# Substitutions in a helical minibinder against a lupin expansin-like protein

The surface covered by the binder ran from the target's hydrophobic N-terminal helix, across a patch of aromatic residues and cysteines that included its C-terminus, to a set of strands carrying both polar and nonpolar side chains. The target was an expansin-like EG45 domain-containing protein from Lupinus, possibly a single domain of it. The binder was a 94-residue minibinder with two helices.

Target sequence: MTAAIKTLSILLFLGLISEGYGSGSRFCRNSDVNLNQSQSGAQVKGKPEWVVTITNKCPCVIQQVTLNCTGFQTVEPIDSSTLKVSGDKCLLIDGKPINNDASVTFKYASDKSFPFNAINVAYNNC

Starting binder: SEKEKRDKEILKQNQYNANLLEILSEIRKILRVIARSLKITIKILEKSGEEEDKELAKILKKILKITEKMIKIIEKMIKITNKIVAMNVKELMS

Here is the predicted structure of the unmutated complex.
Amino acid sequence: MTAAIKTLSILLFLGLISEGYGSGSRFCRNSDVNLNQSQSGAQVKGKPEWVVTITNKCPCVIQQVTLNCTGFQTVEPIDSSTLKVSGDKCLLIDGKPINNDASVTFKYASDKSFPFNAINVAYNNC
Amino acid sequence: SEKEKRDKEILKQNQYNANLLEILSEIRKILRVIARSLKITIKILEKSGEEEDKELAKILKKILKITEKMIKIIEKMIKITNKIVAMNVKELMS
Repeated sequence: MTAAIKTLSILLFLGLISEGYGSGSRFCRNSDVNLNQSQSGAQVKGKPEWVVTITNKCPCVIQQVTLNCTGFQTVEPIDSSTLKVSGDKCLLIDGKPINNDASVTFKYASDKSFPFNAINVAYNNC
Repeated sequence: SEKEKRDKEILKQNQYNANLLEILSEIRKILRVIARSLKITIKILEKSGEEEDKELAKILKKILKITEKMIKIIEKMIKITNKIVAMNVKELMS
């Protein structure tokens, strides 16, 4: 009896510690979806080409990532499977999941960089 | 505008759903640790020659069954919540 109780207690404690500090410190936030953008150095139809990299820094899987695209215009078409532009909103990779530390990249061409920001993110596999 | 009000409501609901998904995922992790610990402890108790240990193993097996059922319920709730989020995004993009 006593040895079994100690064994169960040790296994529960070690298992919860293993999960608790890695996942229990805080929930993910939209700021954990890192968005970086820079010029590629190329031009498309006389306009600078921009490279946008969206990285998931959240320990959870993120999905259904939706960006504010109000007034977004590009002379370089973006494949809709990578970024679907629908009015003032954009859907990243058809809402498919992005693992922790994984990135999605797309390019556009415009005179100025566009200030994308995430307006919707769903989390999974935390 | 009416579109802006609709969009704000959808985004607010999906923020709630995102938080719910994180909570459900944490509960699932805890339940999985409990289930794993119970399985190991049950095996140790069954290998003992002590009658008291065999009776305890029977009790822990009942608790394990309940724990596994709870995991299945959580997984169903996650699946449903994900479907709602996807439907809301589809409406948002329309």

All structures and binding effects here were computed rather than measured, and may be mistaken. Each candidate was made from the best design so far, the incumbent, and compared with it.

## K3E/A18F/K29L/L92D

Predicted binding was greatly reduced by K3E/A18F/K29L/L92D. In the starting binder, K3 and L92 lay by target K89, A18 rested against target Y123, and K29 hydrogen-bonded to the backbone of target C126. The candidate could not be placed reliably. Crowding at binder position 18 or loss of the lysine's bond may have contributed, but neither was isolated.

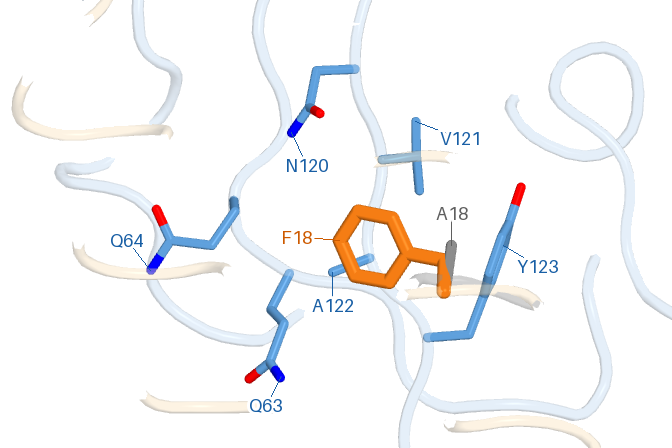
A18F overlaid on the earlier pose near target A122 and Y123, with the old side chain gray, the new one orange and target residues blue. Dashes in these pictures mark polar contacts in a single prediction; a bond that most other predictions lack is treated as absent in the text.

## A86P

A86P gave a poorer predicted binder. The alanine, in the binder's second helix, had only grazed target Q64, yet the candidate had no dependable binding mode. Proline lacks the backbone NH that a helix needs, so distortion of the helix was the likely cause.

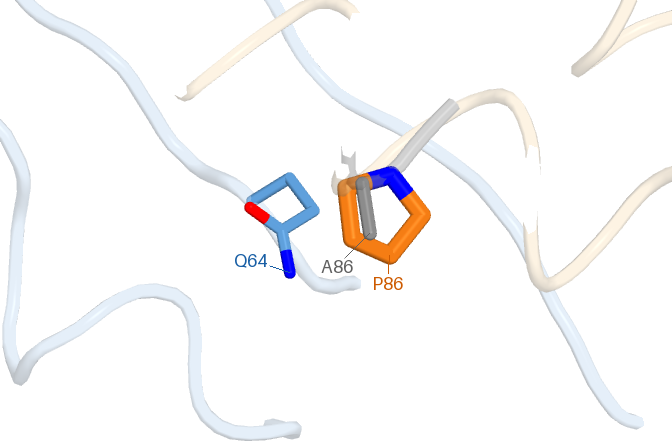
A86P beside target Q64.

## E26D/E52D/V85L/M93K

The modelled interface deteriorated sharply with E26D/E52D/V85L/M93K. Binder E26 had made marginal contact and E52 nothing steady, whereas V85 lay against target Q64 and M93 nestled among target S86, K89, C90 and L91. The new arrangement was uncertain. A charge in the methionine's niche seemed a plausible, though unproven, cause.

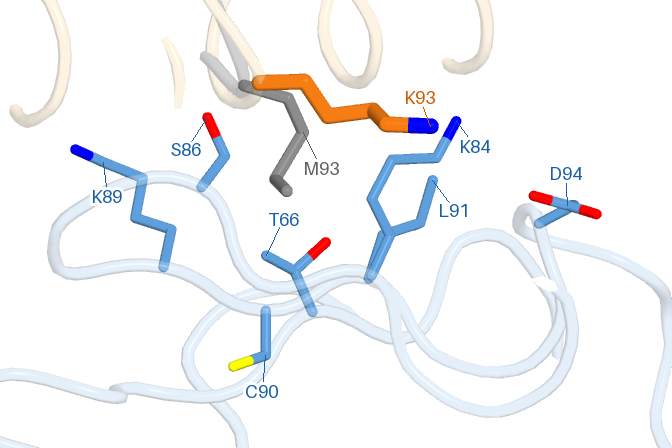
M93K overlaid on the earlier pose, among target S86, K89, C90 and L91.

## E22H

E22H improved predicted binding and was carried forward. In the binder's first helix, the glutamate had touched target F27, C28, C60, Y123 and C126. Histidine stayed against F27, C28 and Y123 and kept the hydrogen bond to the C28 backbone. Some packing was lost here and at binder V89 and M93, suggesting that the gain came from chemistry: a largely neutral ring may suit aromatic neighbours better than a carboxylate.

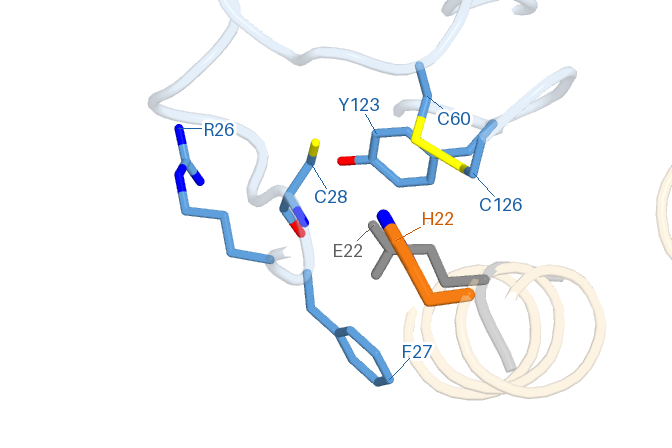
E22H with target F27, C28 and Y123.

## N14L/S37Q/T41I/N82F

N14L/S37Q/T41I/N82F was expected to hurt binding. Binder positions 14 and 82 traded hydrogen bonds, to target N120 and Q63 respectively, for packing. On the target's helix, Q37 of the binder met L12 and G15 where serine had met L11 and L12, and binder I41 settled against L8. Binder H22 also lost its hold on target C28. The added nonpolar contact apparently did not repay the lost bonds.

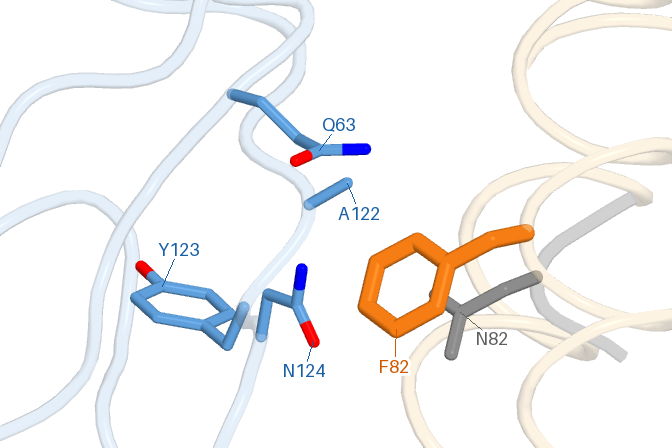
N82F with target Q63, A122, Y123 and N124.

## D7Y/E26L/R28L/N82F

With D7Y/E26L/R28L/N82F, predicted binding was essentially unchanged, and the incumbent stayed. Binder Y7 still touched target K89 but could not form the aspartate's salt bridge. Binder L26 reached target Y21, L28 had no steady partner, and F82 again spread over target Q63 and A122 to N124. Gains and losses may have cancelled, and the phenylalanine was evidently tolerable in this combination.

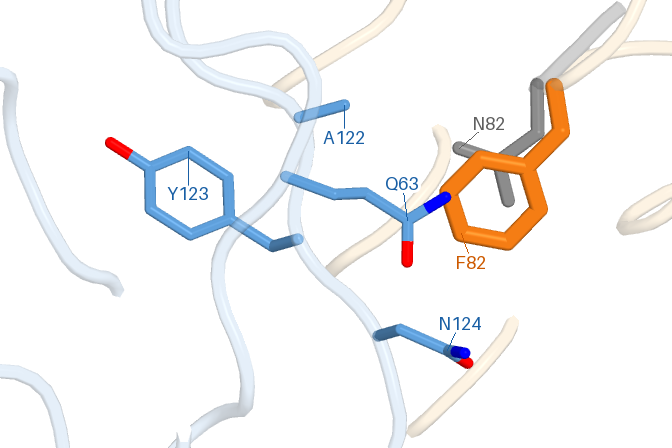
N82F beside target Q63 and the stretch from A122 to N124.

## V89S

V89S was predicted to be harmful. The valine, in the second helix, had lightly brushed target Q64, T66, L91 and N120. Serine lay against Q64 and hydrogen-bonded to N120, but binder A18 lost target Y123 and binder H22 lost its bond to target C28. The new polar contact may have come at the price of a shifted fit elsewhere.

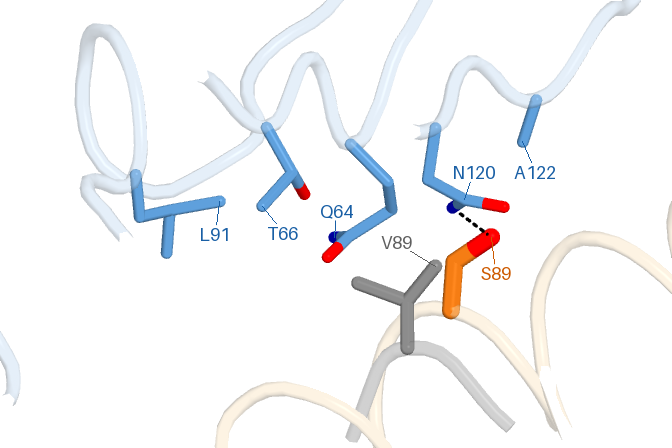
V89S among target Q64, T66, L91 and N120.

## M93Y

M93Y alone produced a much poorer predicted binder. The methionine had fitted against target K89, C90 and L91, with its backbone hydrogen-bonded to target S86. No trustworthy placement emerged with tyrosine. Its rigid, polar-tipped ring probably suited the niche less well than a flexible nonpolar chain, a reading also consistent with the earlier lysine candidate.

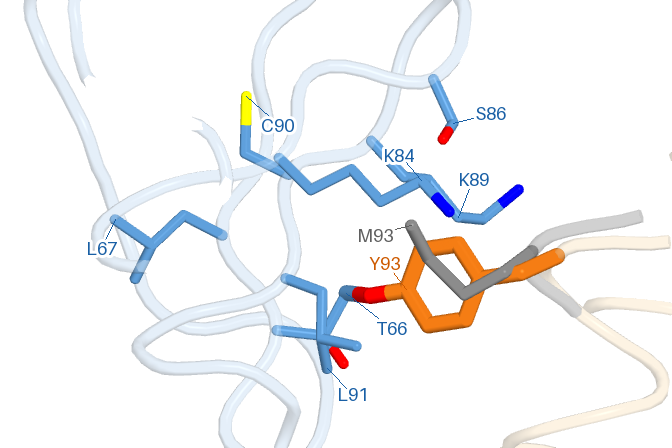
M93Y near target S86, K89, C90 and L91.

## L21K/I23W/R36L/N82Y

L21K/I23W/R36L/N82Y strongly reduced predicted binding. In the incumbent, L21 had skimmed target Y123, I23 had leaned on target F27, R36 had formed a salt bridge with target E19, and N82 had hydrogen-bonded to target Q63. The candidate's position was unresolved, so the effects of added charge, added bulk and the removed salt bridge could not be separated.

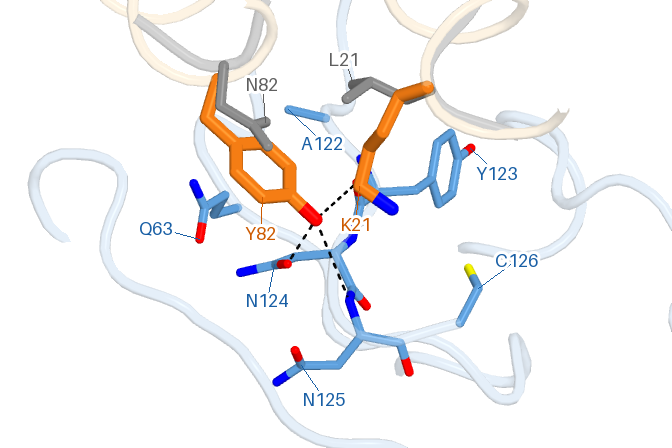
N82Y and L21K with target Q63 and the segment from A122 to C126.

## E26W

E26W gave a better predicted binder, which became the incumbent. The first-helix glutamate had made only glancing contact with target S25 and F27, and tryptophan had no steady partner, so local contacts did not explain the gain. Elsewhere, binder L21, K29 and V89 gained packing against target A122, E19 and L91, respectively, perhaps reflecting better overall seating.

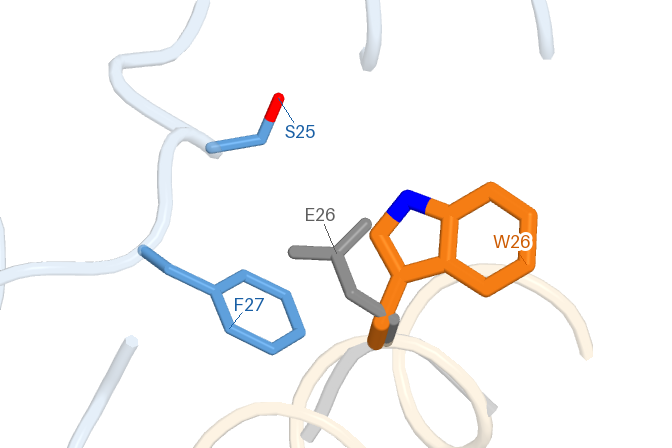
E26W near target S25 and F27.

## H22F/S37W/V89Q/L92K

H22F/S37W/V89Q/L92K was predicted to be very harmful. Binder H22 and S37 had hydrogen-bonded to the backbones of target C28 and L11, while binder V89 and L92 had rested on target L91 and K89. No reliable complex was obtained. Possible causes included phenylalanine's inability to make a side-chain hydrogen bond, tryptophan crowding the target's helix, and lysine repelling target K89.

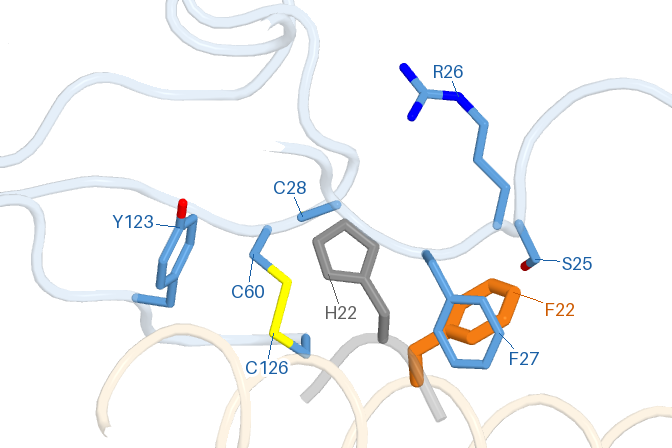
H22F near target F27, C28 and Y123.

## L21Y/S37A/E50D/V85I

The modelled interface improved with L21Y/S37A/E50D/V85I, and all four substitutions were kept. Binder L21 had touched target A122 and Y123. Tyrosine extended along Y123, N124 and C126 and hydrogen-bonded to the backbones of target N125 and C126. Binder A37 stayed against target L11 and L12 without serine's hydrogen bond, I85 kept valine's partners, and D50, in the binder's loop, made no steady contact.

Binder W26 now engaged target F27 and the backbone of target S25, although some contacts disappeared, including the bond from binder N82 to target Q63. The tyrosine offered the most visible explanation, but it was never tested alone.

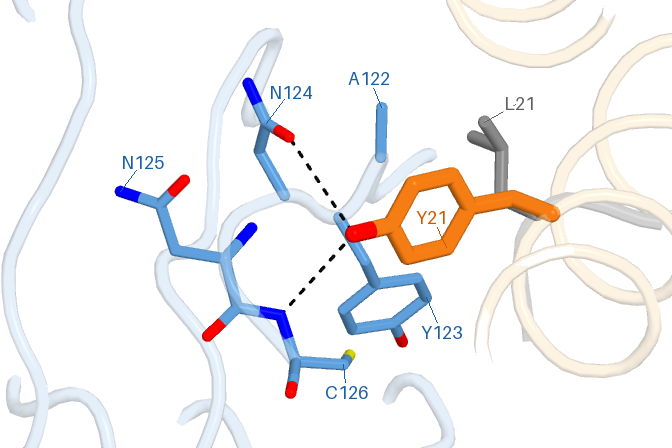
L21Y along target A122 to C126.

## Q15E/H22Q/S25N/T41I

Q15E/H22Q/S25N/T41I was predicted to be harmless but brought no gain and was not kept. Binder Q22 preserved the bond to the target C28 backbone, suggesting that an amide could stand in for histidine there. Binder positions 15 and 25 remained peripheral. Closer packing of binder I41 against target T7, L8 and L11 may have offset losses such as the bond from binder Y21 to target C126.

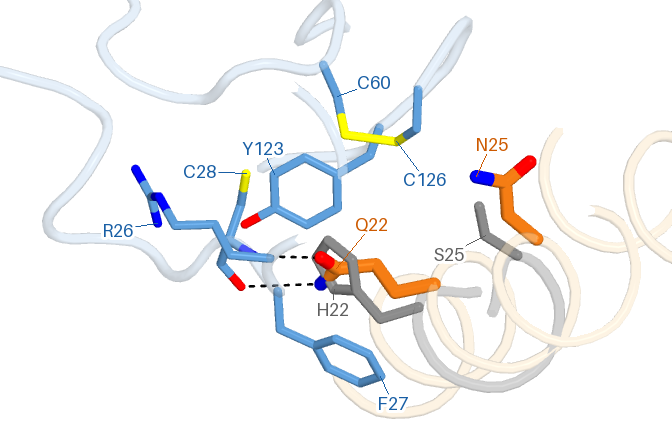
H22Q and S25N with target F27, C28, Y123 and C126.

## A37V

A37V left predicted binding about the same, so alanine stayed. Valine touched target L8 and L11 instead of L11 and L12, and binder V33 and I34 also lost target L12. The branched side chain seemed to redistribute contact along this leucine-rich helix without adding to it.

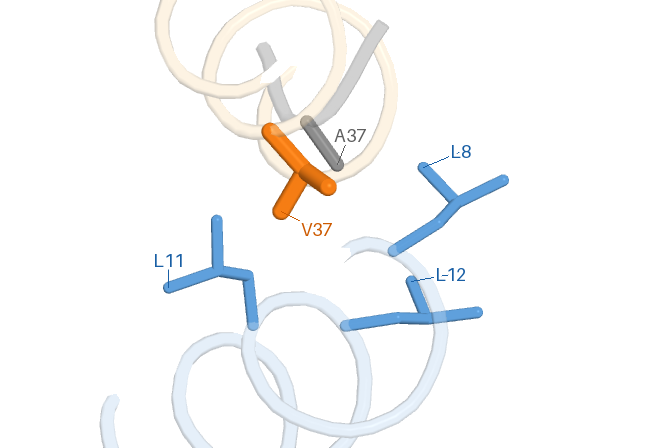
A37V with target L8, L11 and L12.

## L11I

Binder substitution L11I was expected neither to help nor to hurt, and was not adopted. Leucine had sat against target I119, which isoleucine only grazed, and binder V89 lost contact with target L91. This region apparently tolerated some loosening.

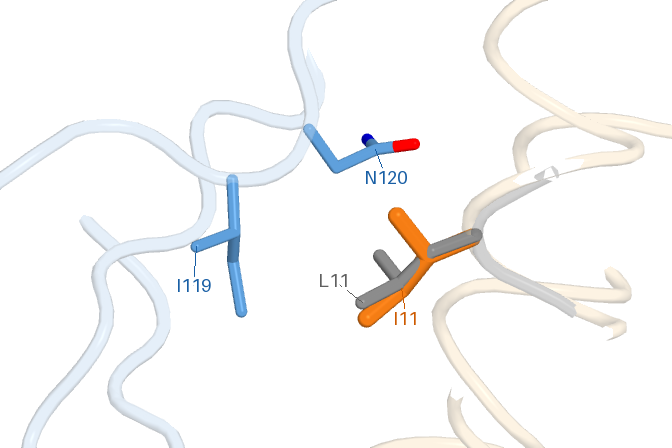
Binder L11I beside target I119 and N120.

## A18N/H22Q/W26H/A37Q

Predicted binding fell steeply with A18N/H22Q/W26H/A37Q. Binder N18 gained a bond to the target V121 backbone, and Q22 and Q37 kept their predecessors' partners. However, binder H26 retained only target F27, giving up tryptophan's contacts with target E19 and S25. Binder V33 and I34 lost target L12, and N82 lost a bond to the target Y123 backbone. The smaller ring or the larger polar replacements for alanine may have been responsible, since H22Q had been tolerated in another combination.

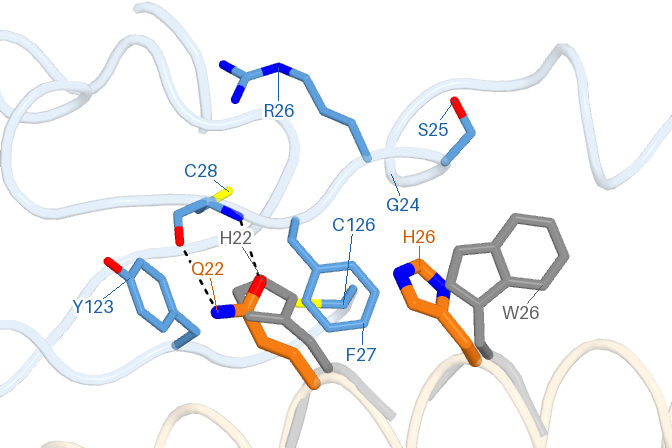
H22Q and W26H with target S25, F27, C28 and Y123.

## L11G/V33Q/A86T/V89Q

L11G/V33Q/A86T/V89Q made a far poorer predicted binder. Binder L11 had covered target I119, V33 had lain against target L12, G15, L16 and E19, and V89 had met target L91, while A86 was marginal. Where the candidate sat was unclear. Glycine can weaken a helix and glutamine is a poor match for leucines, so several substitutions could have contributed.

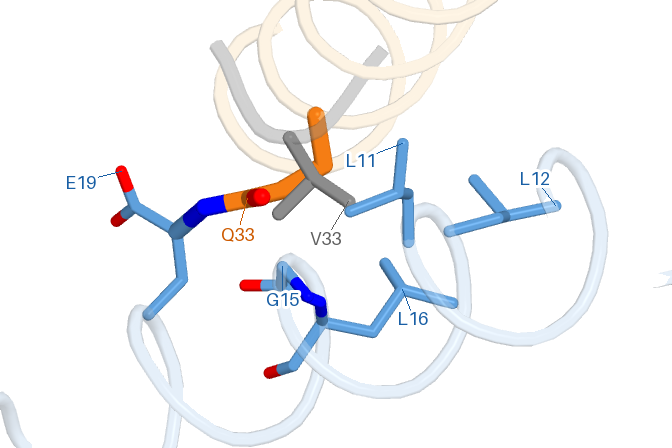
V33Q near target L12, G15, L16 and E19.

## I44L

I44L made no appreciable difference to predicted binding, and the incumbent stood. Both side chains, in the binder's first helix, scarcely reached target T7, so this conservative exchange probably had little to alter.

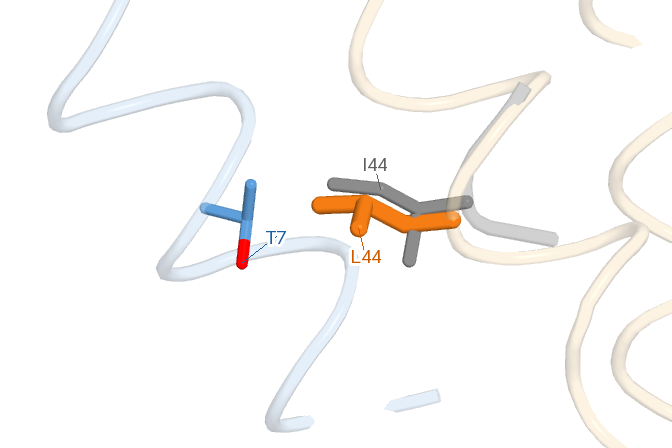
I44L beside target T7.

## I30V

Predicted binding was also about level after I30V, which was not retained. The shorter side chain still met target L16, preserving a nonpolar pairing. Binder W26 lost its packing with target F27 and its bond to target S25 at no evident cost.

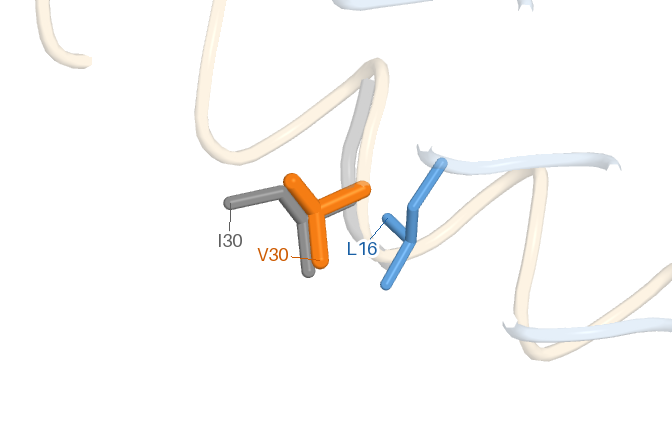
I30V beside target L16.

## The final design and what the target favors

The best design carried L21Y/E22H/E26W/S37A/E50D/V85I. It was a far better predicted binder than the start, and its interface was modelled with confidence.

Final binder: SEKEKRDKEILKQNQYNANLYHILSWIRKILRVIARALKITIKILEKSGDEEDKELAKILKKILKITEKMIKIIEKMIKITNKIIAMNVKELMS

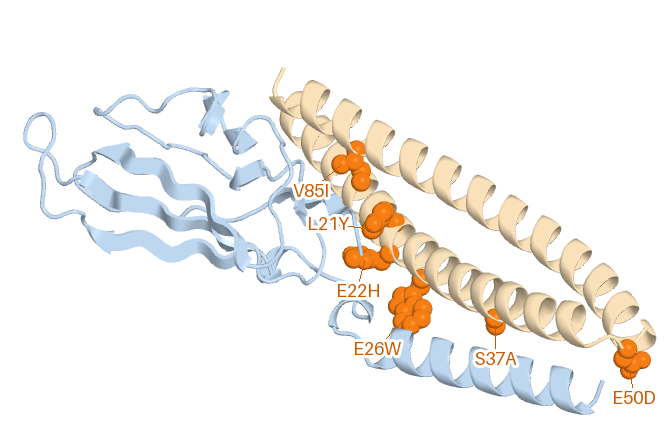
The final complex, with the target pale blue, the binder pale orange and side chains that differ from the start as orange spheres.

Around target F27, Y123 and the C-terminus, the predictions favored rings able to hydrogen-bond to exposed backbone: binder Y21, H22 and W26. Histidine and tryptophan each helped as single replacements for glutamate, although tryptophan's benefit appeared before its contacts did. Tyrosine was supported only as part of a group.

Along the target's N-terminal helix, they favored a nonpolar face formed by binder I30, V33, I34, A37, L38 and I40, with binder R36 pairing with target E19. Serine, alanine and valine were all accommodated at binder position 37, whereas glutamine and tryptophan appeared there only in poorer candidates.

On the target's strands, the favored design combined hydrogen bonds from binder N14 and N82 with a small A18 and nonpolar I85, V89 and M93. The clearest things to avoid in the binder, each predicted to hurt on its own, were tyrosine at 93, serine at 89 and proline within the helix at 86.